Mutating a nanobody against a polyketide cyclase

Target, polyketide cyclase: MTTNRRTIAATPGEVWDVLADGWLYPLWVVGATRIRDVDDDWPTKGSRIHHSVGAWPVMIDDHTRVLDVVPGRSLTLRARAWPMGEADVVLRLSDVGVETEVTIEEEVVSGPGTLIPSPVTALSLKWRNVETLRRLAFVVEGRRGTPS

Starting nanobody, numbered sequentially along the chain: EVQLVESGGGLVQPGGSLRLSCAASGFTFDLFYMSWVRQAPGKGLEWIGRIAPFAGADYNPSLKSLVTISRDNSKNTLYLQMNSLRAEDTATYYCARDRSVALDSSGYVEYEAKYWGQGTTVTVSS

Predicted complex (target, then binder):
Amino acid sequence: MTTNRRTIAATPGEVWDVLADGWLYPLWVVGATRIRDVDDDWPTKGSRIHHSVGAWPVMIDDHTRVLDVVPGRSLTLRARAWPMGEADVVLRLSDVGVETEVTIEEEVVSGPGTLIPSPVTALSLKWRNVETLRRLAFVVEGRRGTPS
Amino acid sequence: EVQLVESGGGLVQPGGSLRLSCAASGFTFDLFYMSWVRQAPGKGLEWIGRIAPFAGADYNPSLKSLVTISRDNSKNTLYLQMNSLRAEDTATYYCARDRSVALDSSGYVEYEAKYWGQGTTVTVSS
């Protein structure tokens, strides 16, 4: 289990609204290369984002599925992380006054990645998720206060 | 079953204002982006704007000064406020559960919503 936190200069609703738009996924998720489709019921439990990993001509079609959702508060995803297997990702939003604290918890839950020593996987995920939260903040803050 | 029911349409004089409502049922309203679209007689679908589950709305730049989209998640209701109405705003207005695609705010309208209301007709005439 790896935990990353970042405070974003936005309300929880503003942060949530980026998570609720599955087509924004490649803007903030490190490693997502292409969105092929987003289920029409995203982000309800069981809905998926369909994406690709890799570069032509070696492209693997994969998906991320919602395991649980609490509107405006948390989103739990199972991401396929080829070739390592699957990881569970929990995003939580906490109102901390005029800002939002975003927490990412991530753990590899199946596949060859479970054989890698826990400190190694924890460090890798922690490093990647620093960048993920930085990108999320950029997307959220870029949408704030701009007239539509 | 997903249902969207628009209301509040009718006849209005030029320069007037009107607020349309869309009652939603059969799904968890506050998980979804919602949109307003209109179709004038003999014309294609024109995107008016969309509103995020918890925060602000994005609008078609050509309509931005004339419309305001809002929502009340506790009432599962979407609203469209229209001001300074003109004859060219005569159309059938639909609400939709938006399936977010990359939006081109410069007038590109590619709309893939699966769930639409039946529409409410607004006529702007003296």
């Amino acid at each position: 289990m790896t935990t990353n936190r970042r405070t974003i200069a936005a309300t929880p609703g503003e942060v949530w609204d980026v998570l609720a738009d599955g087509w924004l996924y490649p803007l903030w998720v490190v490693g997502a290369t292409r969105i092929r489709d987003v289920d029409d019921d995203w982000p309800t439990k069981g809905s998926r984002i369909h994406h690709s990993v890799g570069a032509w001509p070696v492209m693997i079609d994969d998906h991320t599925r919602v395991l649980d959702v609490v509107p405006g508060r948390s989103l739990t995803l199972r991401a396929r992380a080829w070739p390592m297997g699957e990881a569970d990702v929990v995003l939580r939003l906490s109102d901390v006054g005029v800002e939002t604290e975003v927490t990412i918890e991530e753990e590899v839950v199946s596949g060859p990645g479970t054989l890698i020593p826990s400190p190694v996987t924890a460090l890798s995920l922690k490093w990647r998720n620093v960048e993920t939260l930085r990108r999320l903040a950029f997307v959220v803050e870029g949408r704030r206060g701009t007239p539509s | 079953e997903v249902q969207l029911v628009e209301s509040g349409g009718g006849l209005v004089q030029p320069g007037g204002s009107l607020r349309l409502s869309c009652a939603a049922s059969g799904f968890t309203f506050d998980l979804f982006y919602m949109s307003w679209v209109r179709q004038a007689p003999g014309k294609g679908l024109e995107w008016i704007g969309r509103i995020a589950p918890f925060a602000g709305a994005d609008y078609n730049p050509s309509l931005k000064s004339l419309v305001t989209i809002s929502r009340d998640n506790s009432k599962n209701t979407l609203y469209l406020q229209m001001n300074s109405l003109r004859a060219e705003d005569t159309a059938t207005y639909y609400c939709a559960r938006d399936r977010s695609v990359a939006l081109d705010s410069s007038g590109y309208v590619e709309y893939e919503a699966k769930y639409w209301g039946q529409g409410t007709t607004v006529t702007v005439s003296s």

All structures and binding outcomes here are computed predictions, untested by experiment.

1. The first variant was Pro53Tyr/Ser100Arg. In the starting binder, Pro53 of CDR2 rested on target Asp17, while Ser100 of CDR3 touched target Asp21 and made a backbone hydrogen bond to Trp23. When these mutations were introduced, predicted binding became far looser. No reliable pose emerged. The larger side chains may have crowded the interface, although their effects could not be separated.

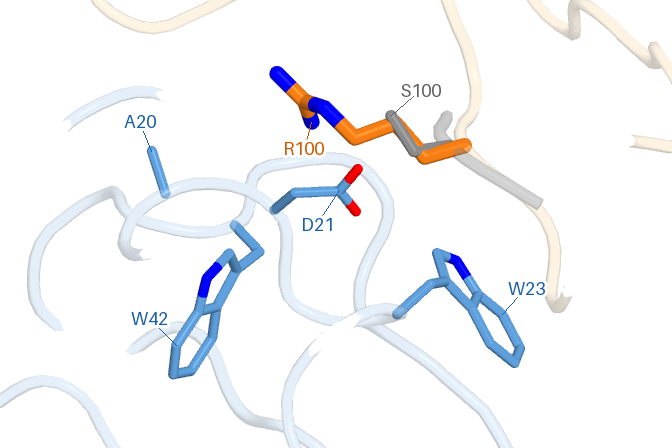
Ser100Arg near target Ala20, Asp21, Trp23 and Trp42, with the old side chain gray, the new one orange and target residues blue. In every panel, a dashed line is a polar contact in that particular model; the discussion ignores those that don't recur across predictions.

2. Ser100Pro alone replaced the serine beside target Asp21 and Trp23. It left the binder's predicted hold looser than that of the working design, still the starting sequence. Proline kept the Asp21 contact and the backbone bond to Trp23, but binder Tyr33 lost its hydrogen bond to the target's Asp17 backbone and its packing against Ala20 and Asp21. The rigid ring may have shifted how the binder sat.

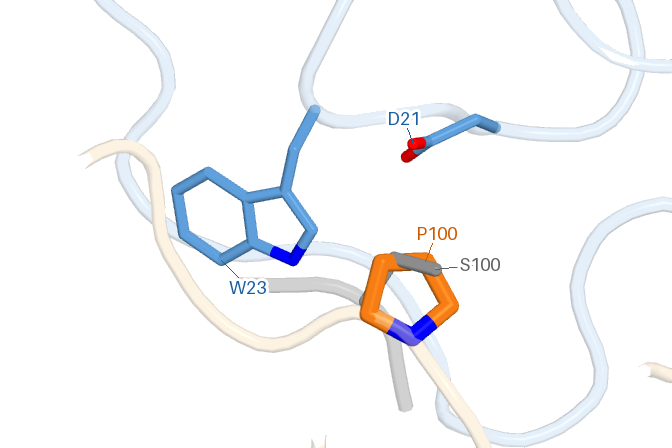
Ser100Pro beside target Asp21 and Trp23.

3. Ser100Pro/Val101Leu changed the same serine and the neighbouring valine, which only grazed target Trp23. Owing to the pair, the modelled complex weakened. Pro100 lay against Trp23 without the hydrogen bond or the Asp21 contact, and Leu101 found no lasting partner, so the extra hydrophobic bulk apparently offered no compensation.

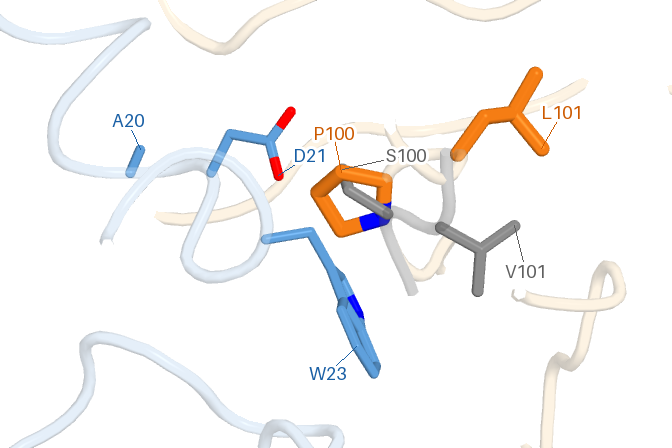
Ser100Pro/Val101Leu with target Ala20, Asp21 and Trp23.

4. Phe54Glu/Val101Arg altered that valine along with a CDR2 phenylalanine that lay against target Gly13, Trp16, Pro71 and Gly72 and bonded through its backbone to Asp17. The variant's predicted binding fell far short of the working design's, and no dependable pose was found. A carboxylate was plausibly ill suited to a largely nonpolar patch bordered by the target's acidic Glu14 and Asp17, though this pair alone could not establish that.

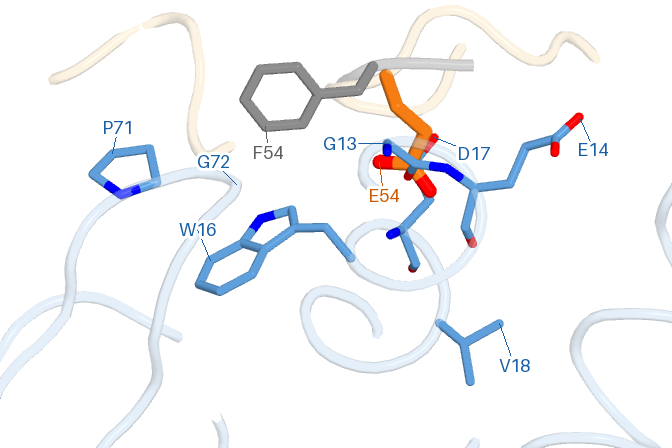
Phe54Glu laid onto the earlier design's pose, among target Gly13, Glu14, Trp16, Asp17, Pro71 and Gly72.

5. Arg99Ile removed a CDR3 arginine that formed a salt bridge with target Asp37, hydrogen-bonded to the Val38 backbone and touched Asp40. In silico, affinity declined steeply relative to the working design. The binder could not be placed with confidence. Isoleucine can make neither polar interaction, and the binder as it then stood may have depended on them.

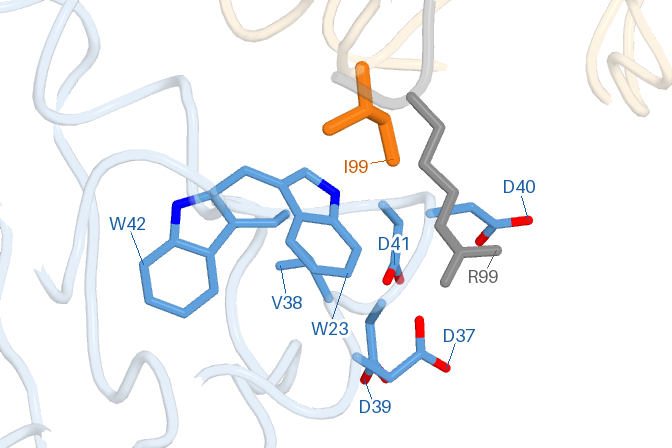
Arg99Ile beside target Trp23 and the stretch from Asp37 to Trp42.

6. Arg99Tyr/Ser100Tyr replaced both the arginine paired with target Asp37 and the serine bonded to target Trp23. With the two tyrosines in place, much looser binding was predicted. There was no trustworthy pose to inspect, but the lost charge, the bulk of adjacent rings or both could have been responsible.

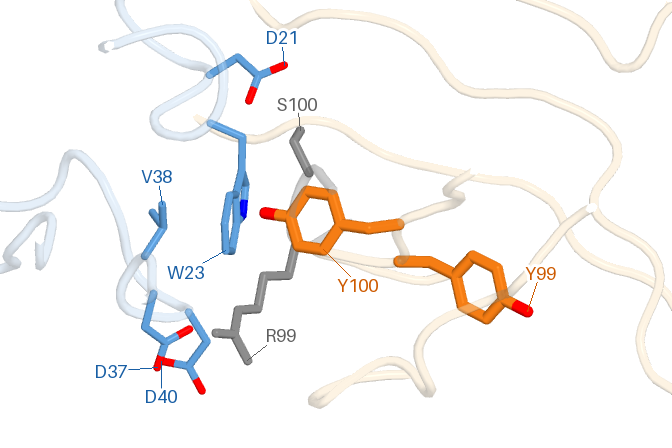
Arg99Tyr/Ser100Tyr laid onto the earlier design's pose, with target Asp21, Trp23, Asp37, Val38 and Asp40.

7. Leu31Asn/Asp58Phe changed a CDR1 leucine nestled against target Pro43, Thr44, Val69 and Pro71, and a CDR2 aspartate that just brushed target Ser148. The mutations left the expected hold far looser, with no credible pose. Polar asparagine probably matched the leucine's mostly nonpolar surroundings poorly, although Phe58 may also have contributed.

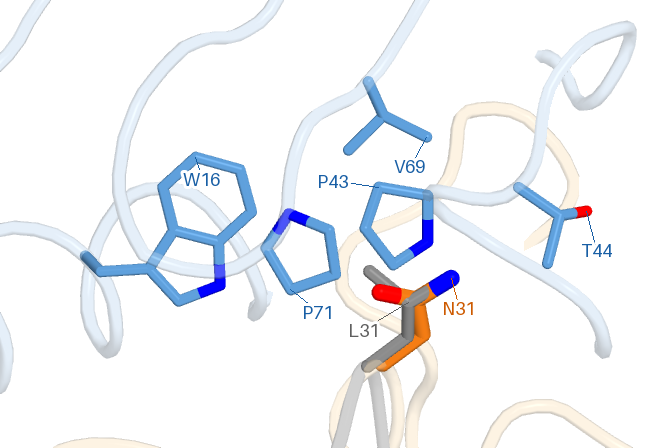
Leu31Asn laid onto the earlier design's pose, near target Trp16, Pro43, Thr44, Val69 and Pro71.

8. Val101Arg, on its own, replaced the valine at the edge of target Trp23. Owing to this mutation, the modelled complex strengthened, and the variant became the working design. Arg101 packed against Trp23 and binder Pro53 gained contact with target Ala20, while binder Ser100 let go of Asp21. A long, cationic side chain likely suited an aromatic ring on an acidic surface. The result also pointed to Phe54Glu as the liability in variant 4.

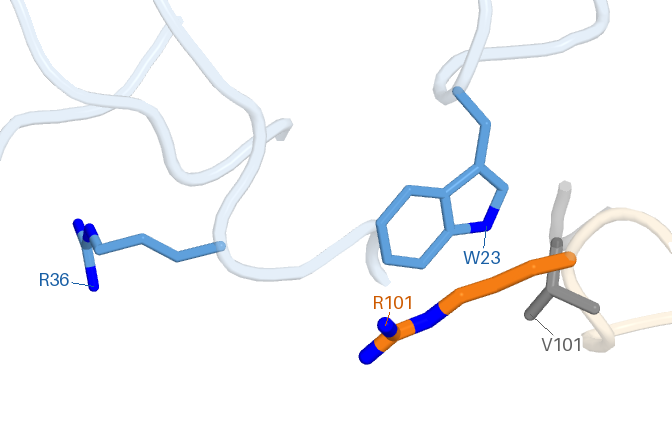
Val101Arg with target Trp23 and Arg36.

9. Phe54Met/Ala55Thr changed two CDR2 residues whose backbones bonded to Asp17 on a target helix. Phe54 also touched target Gly13, Trp16, Pro71 and Gly72, and Ala55 touched Glu14. In predicted binding the variant outperformed the working design, and both mutations were carried forward. Met54 kept all those partners except Gly72, while Thr55 added packing on Gly13 and Asp17 and another hydrogen bond to Asp17. The pair may have fitted the helix better, but neither mutation could be credited alone.

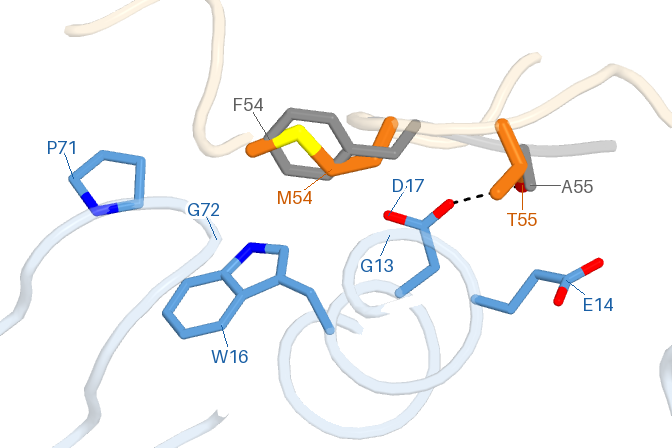
Phe54Met/Ala55Thr among target Gly13, Glu14, Trp16, Asp17, Pro71 and Gly72.

10. Leu31Ile/Pro53Lys altered the leucine on the target patch around Val69 and Pro71, and the proline against target Asp17. In silico, affinity dropped sharply below that of the working design. No convincing pose remained to explain why. Isoleucine's different branching may have spoiled the fit, or losing proline may have relaxed the CDR2 loop.

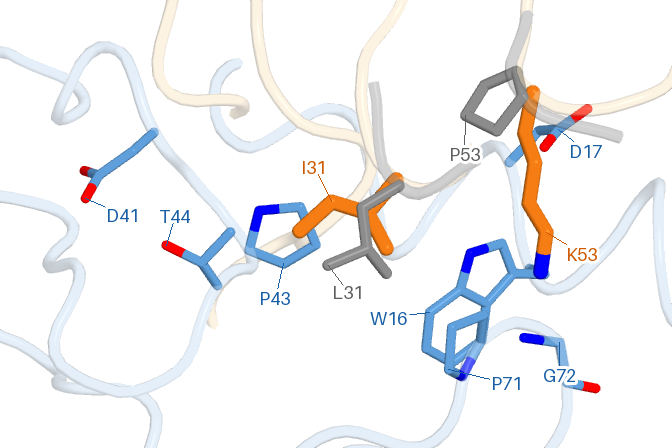
Leu31Ile/Pro53Lys laid onto the earlier design's pose, with target Trp16, Asp17, Pro43, Thr44 and Pro71.

11. Leu31Phe/Phe32Pro changed the same leucine and the adjacent phenylalanine, which leaned on Asp41 and Thr44 in a target loop. Introducing the pair gave looser predicted binding. Phe31 kept target Thr44, Val69 and Pro71 but missed Pro43, and Pro32 reached only Asp41. Binder Asp30 left target Pro71, and binder Arg97 traded a hydrogen bond to the Asp40 backbone for packing on Asp40 and Asp41. A reshaped CDR1 probably sat less well against these loops.

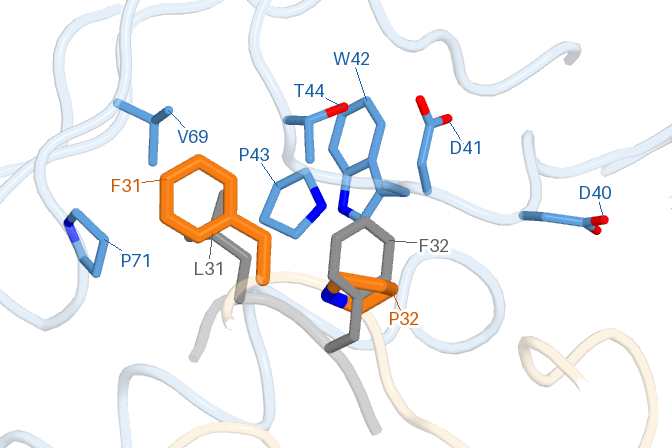
Leu31Phe/Phe32Pro with target Asp40 through Thr44, Val69 and Pro71.

12. Ala102Gly trimmed a CDR3 residue that had no persistent contact with the target. It left the predicted hold about as it was, and was not adopted. Glycine made no lasting contact either, suggesting that the methyl group mattered little to recognition.

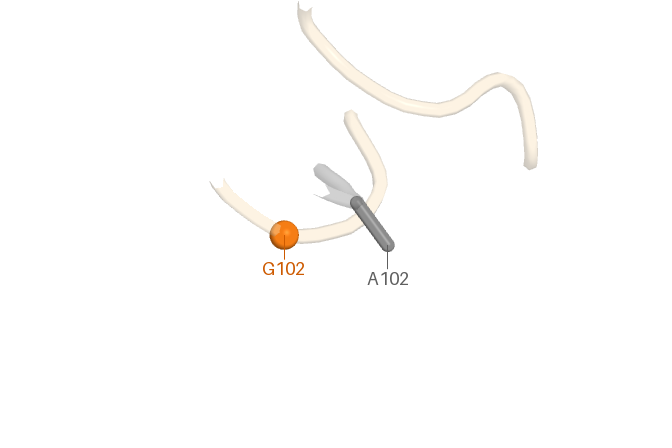
Ala102Gly, with no target residue near enough to be drawn.

13. Phe32His/Arg50Gln replaced the phenylalanine on target Asp41 and Thr44, and a CDR2 arginine that formed a salt bridge with target Asp21 while lying near the like-charged Arg143. Owing to these mutations, the computed complex weakened. His32 retained only Asp41, Gln50 disengaged, and binder Arg99 exchanged its contacts with target Asp37, Val38 and Asp40 for packing on Trp23. The lost salt bridges likely outweighed any relief from repulsion, though neither mutation was tested singly.

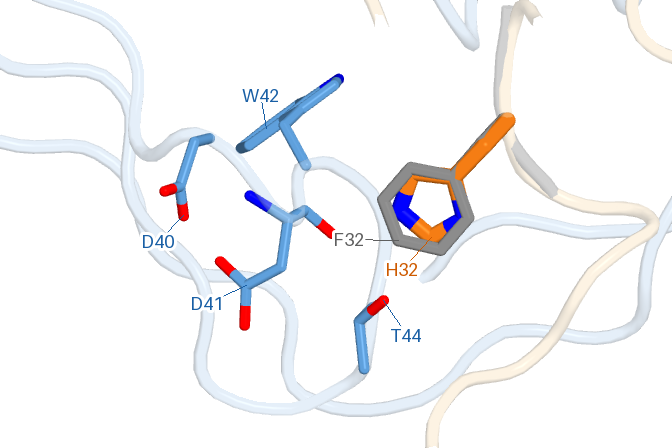
Phe32His beside target Asp40, Asp41, Trp42 and Thr44.

14. Arg101Tyr exchanged the arginine lying on target Trp23 for an aromatic residue. The variant underperformed the working design in predicted binding. Tyr101 formed no stable contact, much like leucine earlier, which suggested that this site rewarded arginine's reach and charge more than bulk.

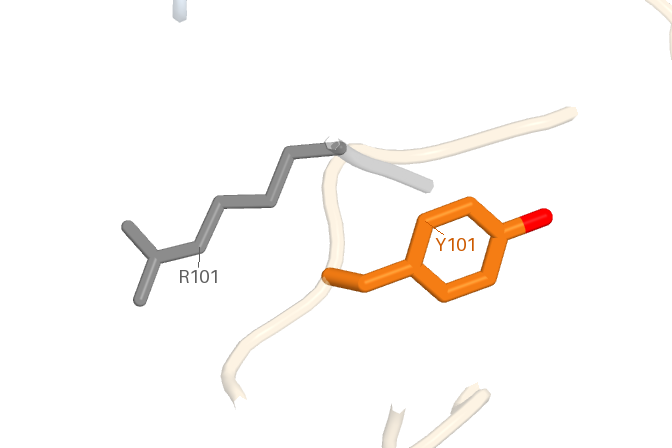
Arg101Tyr, with the old binder laid onto the new pose and no target residue close enough to draw.

15. Met54Phe/Asp58Leu restored phenylalanine where methionine touched target Gly13, Trp16, Asp17 and Pro71, and replaced an aspartate that now had no regular partner. In silico, affinity was on par with the working design, which was retained. Phe54 regained target Gly72, and Leu58 merely skimmed Ser148. Position 54 seemed to accept either hydrophobic side chain.

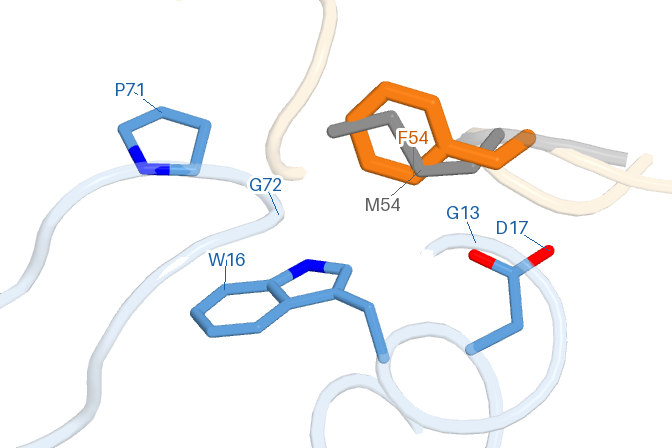
Met54Phe among target Gly13, Trp16, Asp17, Pro71 and Gly72.

16. Met54Phe/Thr55Gly combined the same reversion with removal of the threonine that touched target Gly13 and Glu14 and hydrogen-bonded to Asp17. When both were introduced, predicted binding held roughly steady, and the working design stood. Phe54 kept its backbone bond to Asp17, whereas Gly55 scarcely reached that residue. The contacts did not explain why this cost so little, and the result cautioned against attributing variant 9's gain to threonine's hydrogen bond.

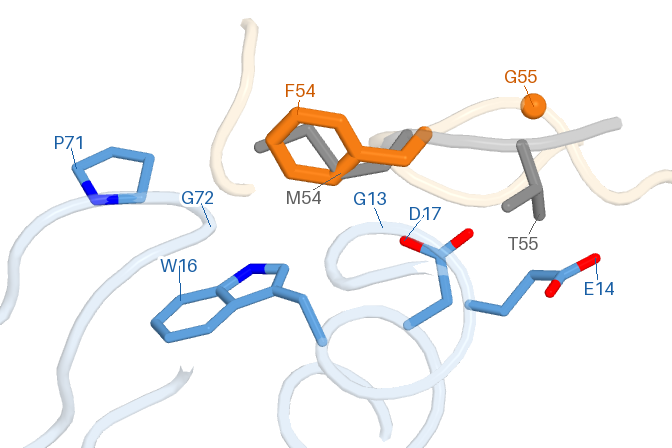
Met54Phe/Thr55Gly with target Gly13, Glu14, Trp16, Asp17, Pro71 and Gly72.

17. Phe32Leu/Arg99Ile changed the phenylalanine on target Asp41 and Thr44, and the arginine engaging target Asp37, Val38 and Asp40. The pair left the predicted hold tighter, and both mutations entered the working design. Leu32 touched only Asp41, Ile99 had no steady partner, and binder Asp30, Leu31 and Pro53 lost contact with target Pro71, Pro43 and Asp17, respectively. These losses did not account for the gain. Since Arg99Ile alone had been very damaging in variant 5, its effect presumably depended on Leu32 or on the mutations acquired since, perhaps Arg101.

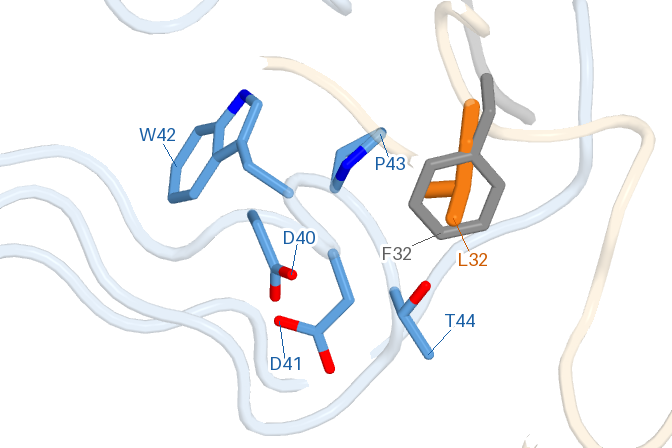
Phe32Leu beside target Asp40 through Thr44.

18. Met54Tyr/Thr55Arg replaced the methionine on target Gly13, Trp16, Asp17 and Pro71, and the threonine on Glu14 and Asp17. Owing to the pair, the modelled complex weakened, and neither mutation was kept. Both backbone bonds to Asp17 survived, but the two residues' packing on it and threonine's extra hydrogen bond disappeared, and Tyr54 touched Gly72 in place of Pro71. Arg55 made no salt bridge with Glu14. The larger side chains probably fitted the helix less closely.

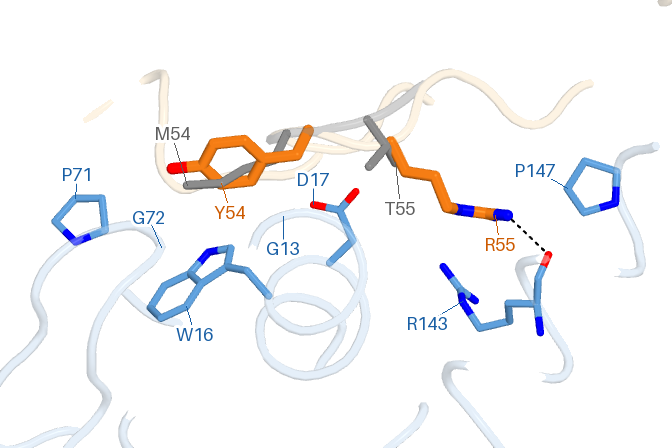
Met54Tyr/Thr55Arg with target Gly13, Trp16, Asp17, Pro71, Gly72 and Arg143.

The best design overall was variant 17, which carried Phe32Leu/Phe54Met/Ala55Thr/Arg99Ile/Val101Arg. Its predicted binding was far better than the starting nanobody's, and its interface was modelled with confidence.

Final sequence: EVQLVESGGGLVQPGGSLRLSCAASGFTFDLLYMSWVRQAPGKGLEWIGRIAPMTGADYNPSLKSLVTISRDNSKNTLYLQMNSLRAEDTATYYCARDISRALDSSGYVEYEAKYWGQGTTVTVSS

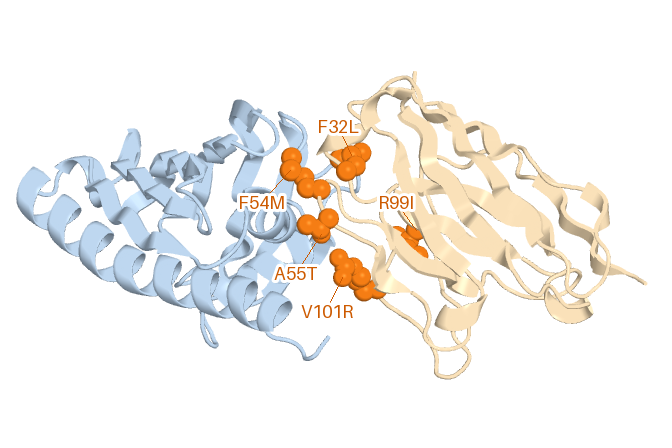
The whole final complex, with the target pale blue, the binder pale orange and side chains that differ from the start as orange spheres.

The predictions favored a binder that gripped the target helix around Asp17 and met the nearby carboxylates with positive charge. In the final model, the backbones of binder Met54 and Thr55 bonded to target Asp17, with binder Ala52 packed alongside and Pro53 on target Ala20. Binder Tyr33 spanned target Asp17, Ala20 and Asp21. Binder Arg50 and Arg101 both formed salt bridges with target Asp21, and binder Arg97 paired with target Asp40. Arg101, which also lay on target Trp23, was the only improvement traced to a single mutation.

Nonpolar side chains were preferred around target Pro71: leucine at binder position 31, and methionine or phenylalanine at 54. Position 55 accommodated small residues, and leucine at 32 worked alongside isoleucine at 99 in the improved binder. The predictions argued against proline at 100 and tyrosine at 101. On the less certain evidence of paired mutations, they also disfavored an acid at 54, tyrosine and arginine together at 54 and 55, bulky residues at 100, and the replacements tried for Leu31, Arg50 and Pro53. Giving up Arg99 was favorable only in company with other mutations, so that position had to be judged in the context of the whole binder.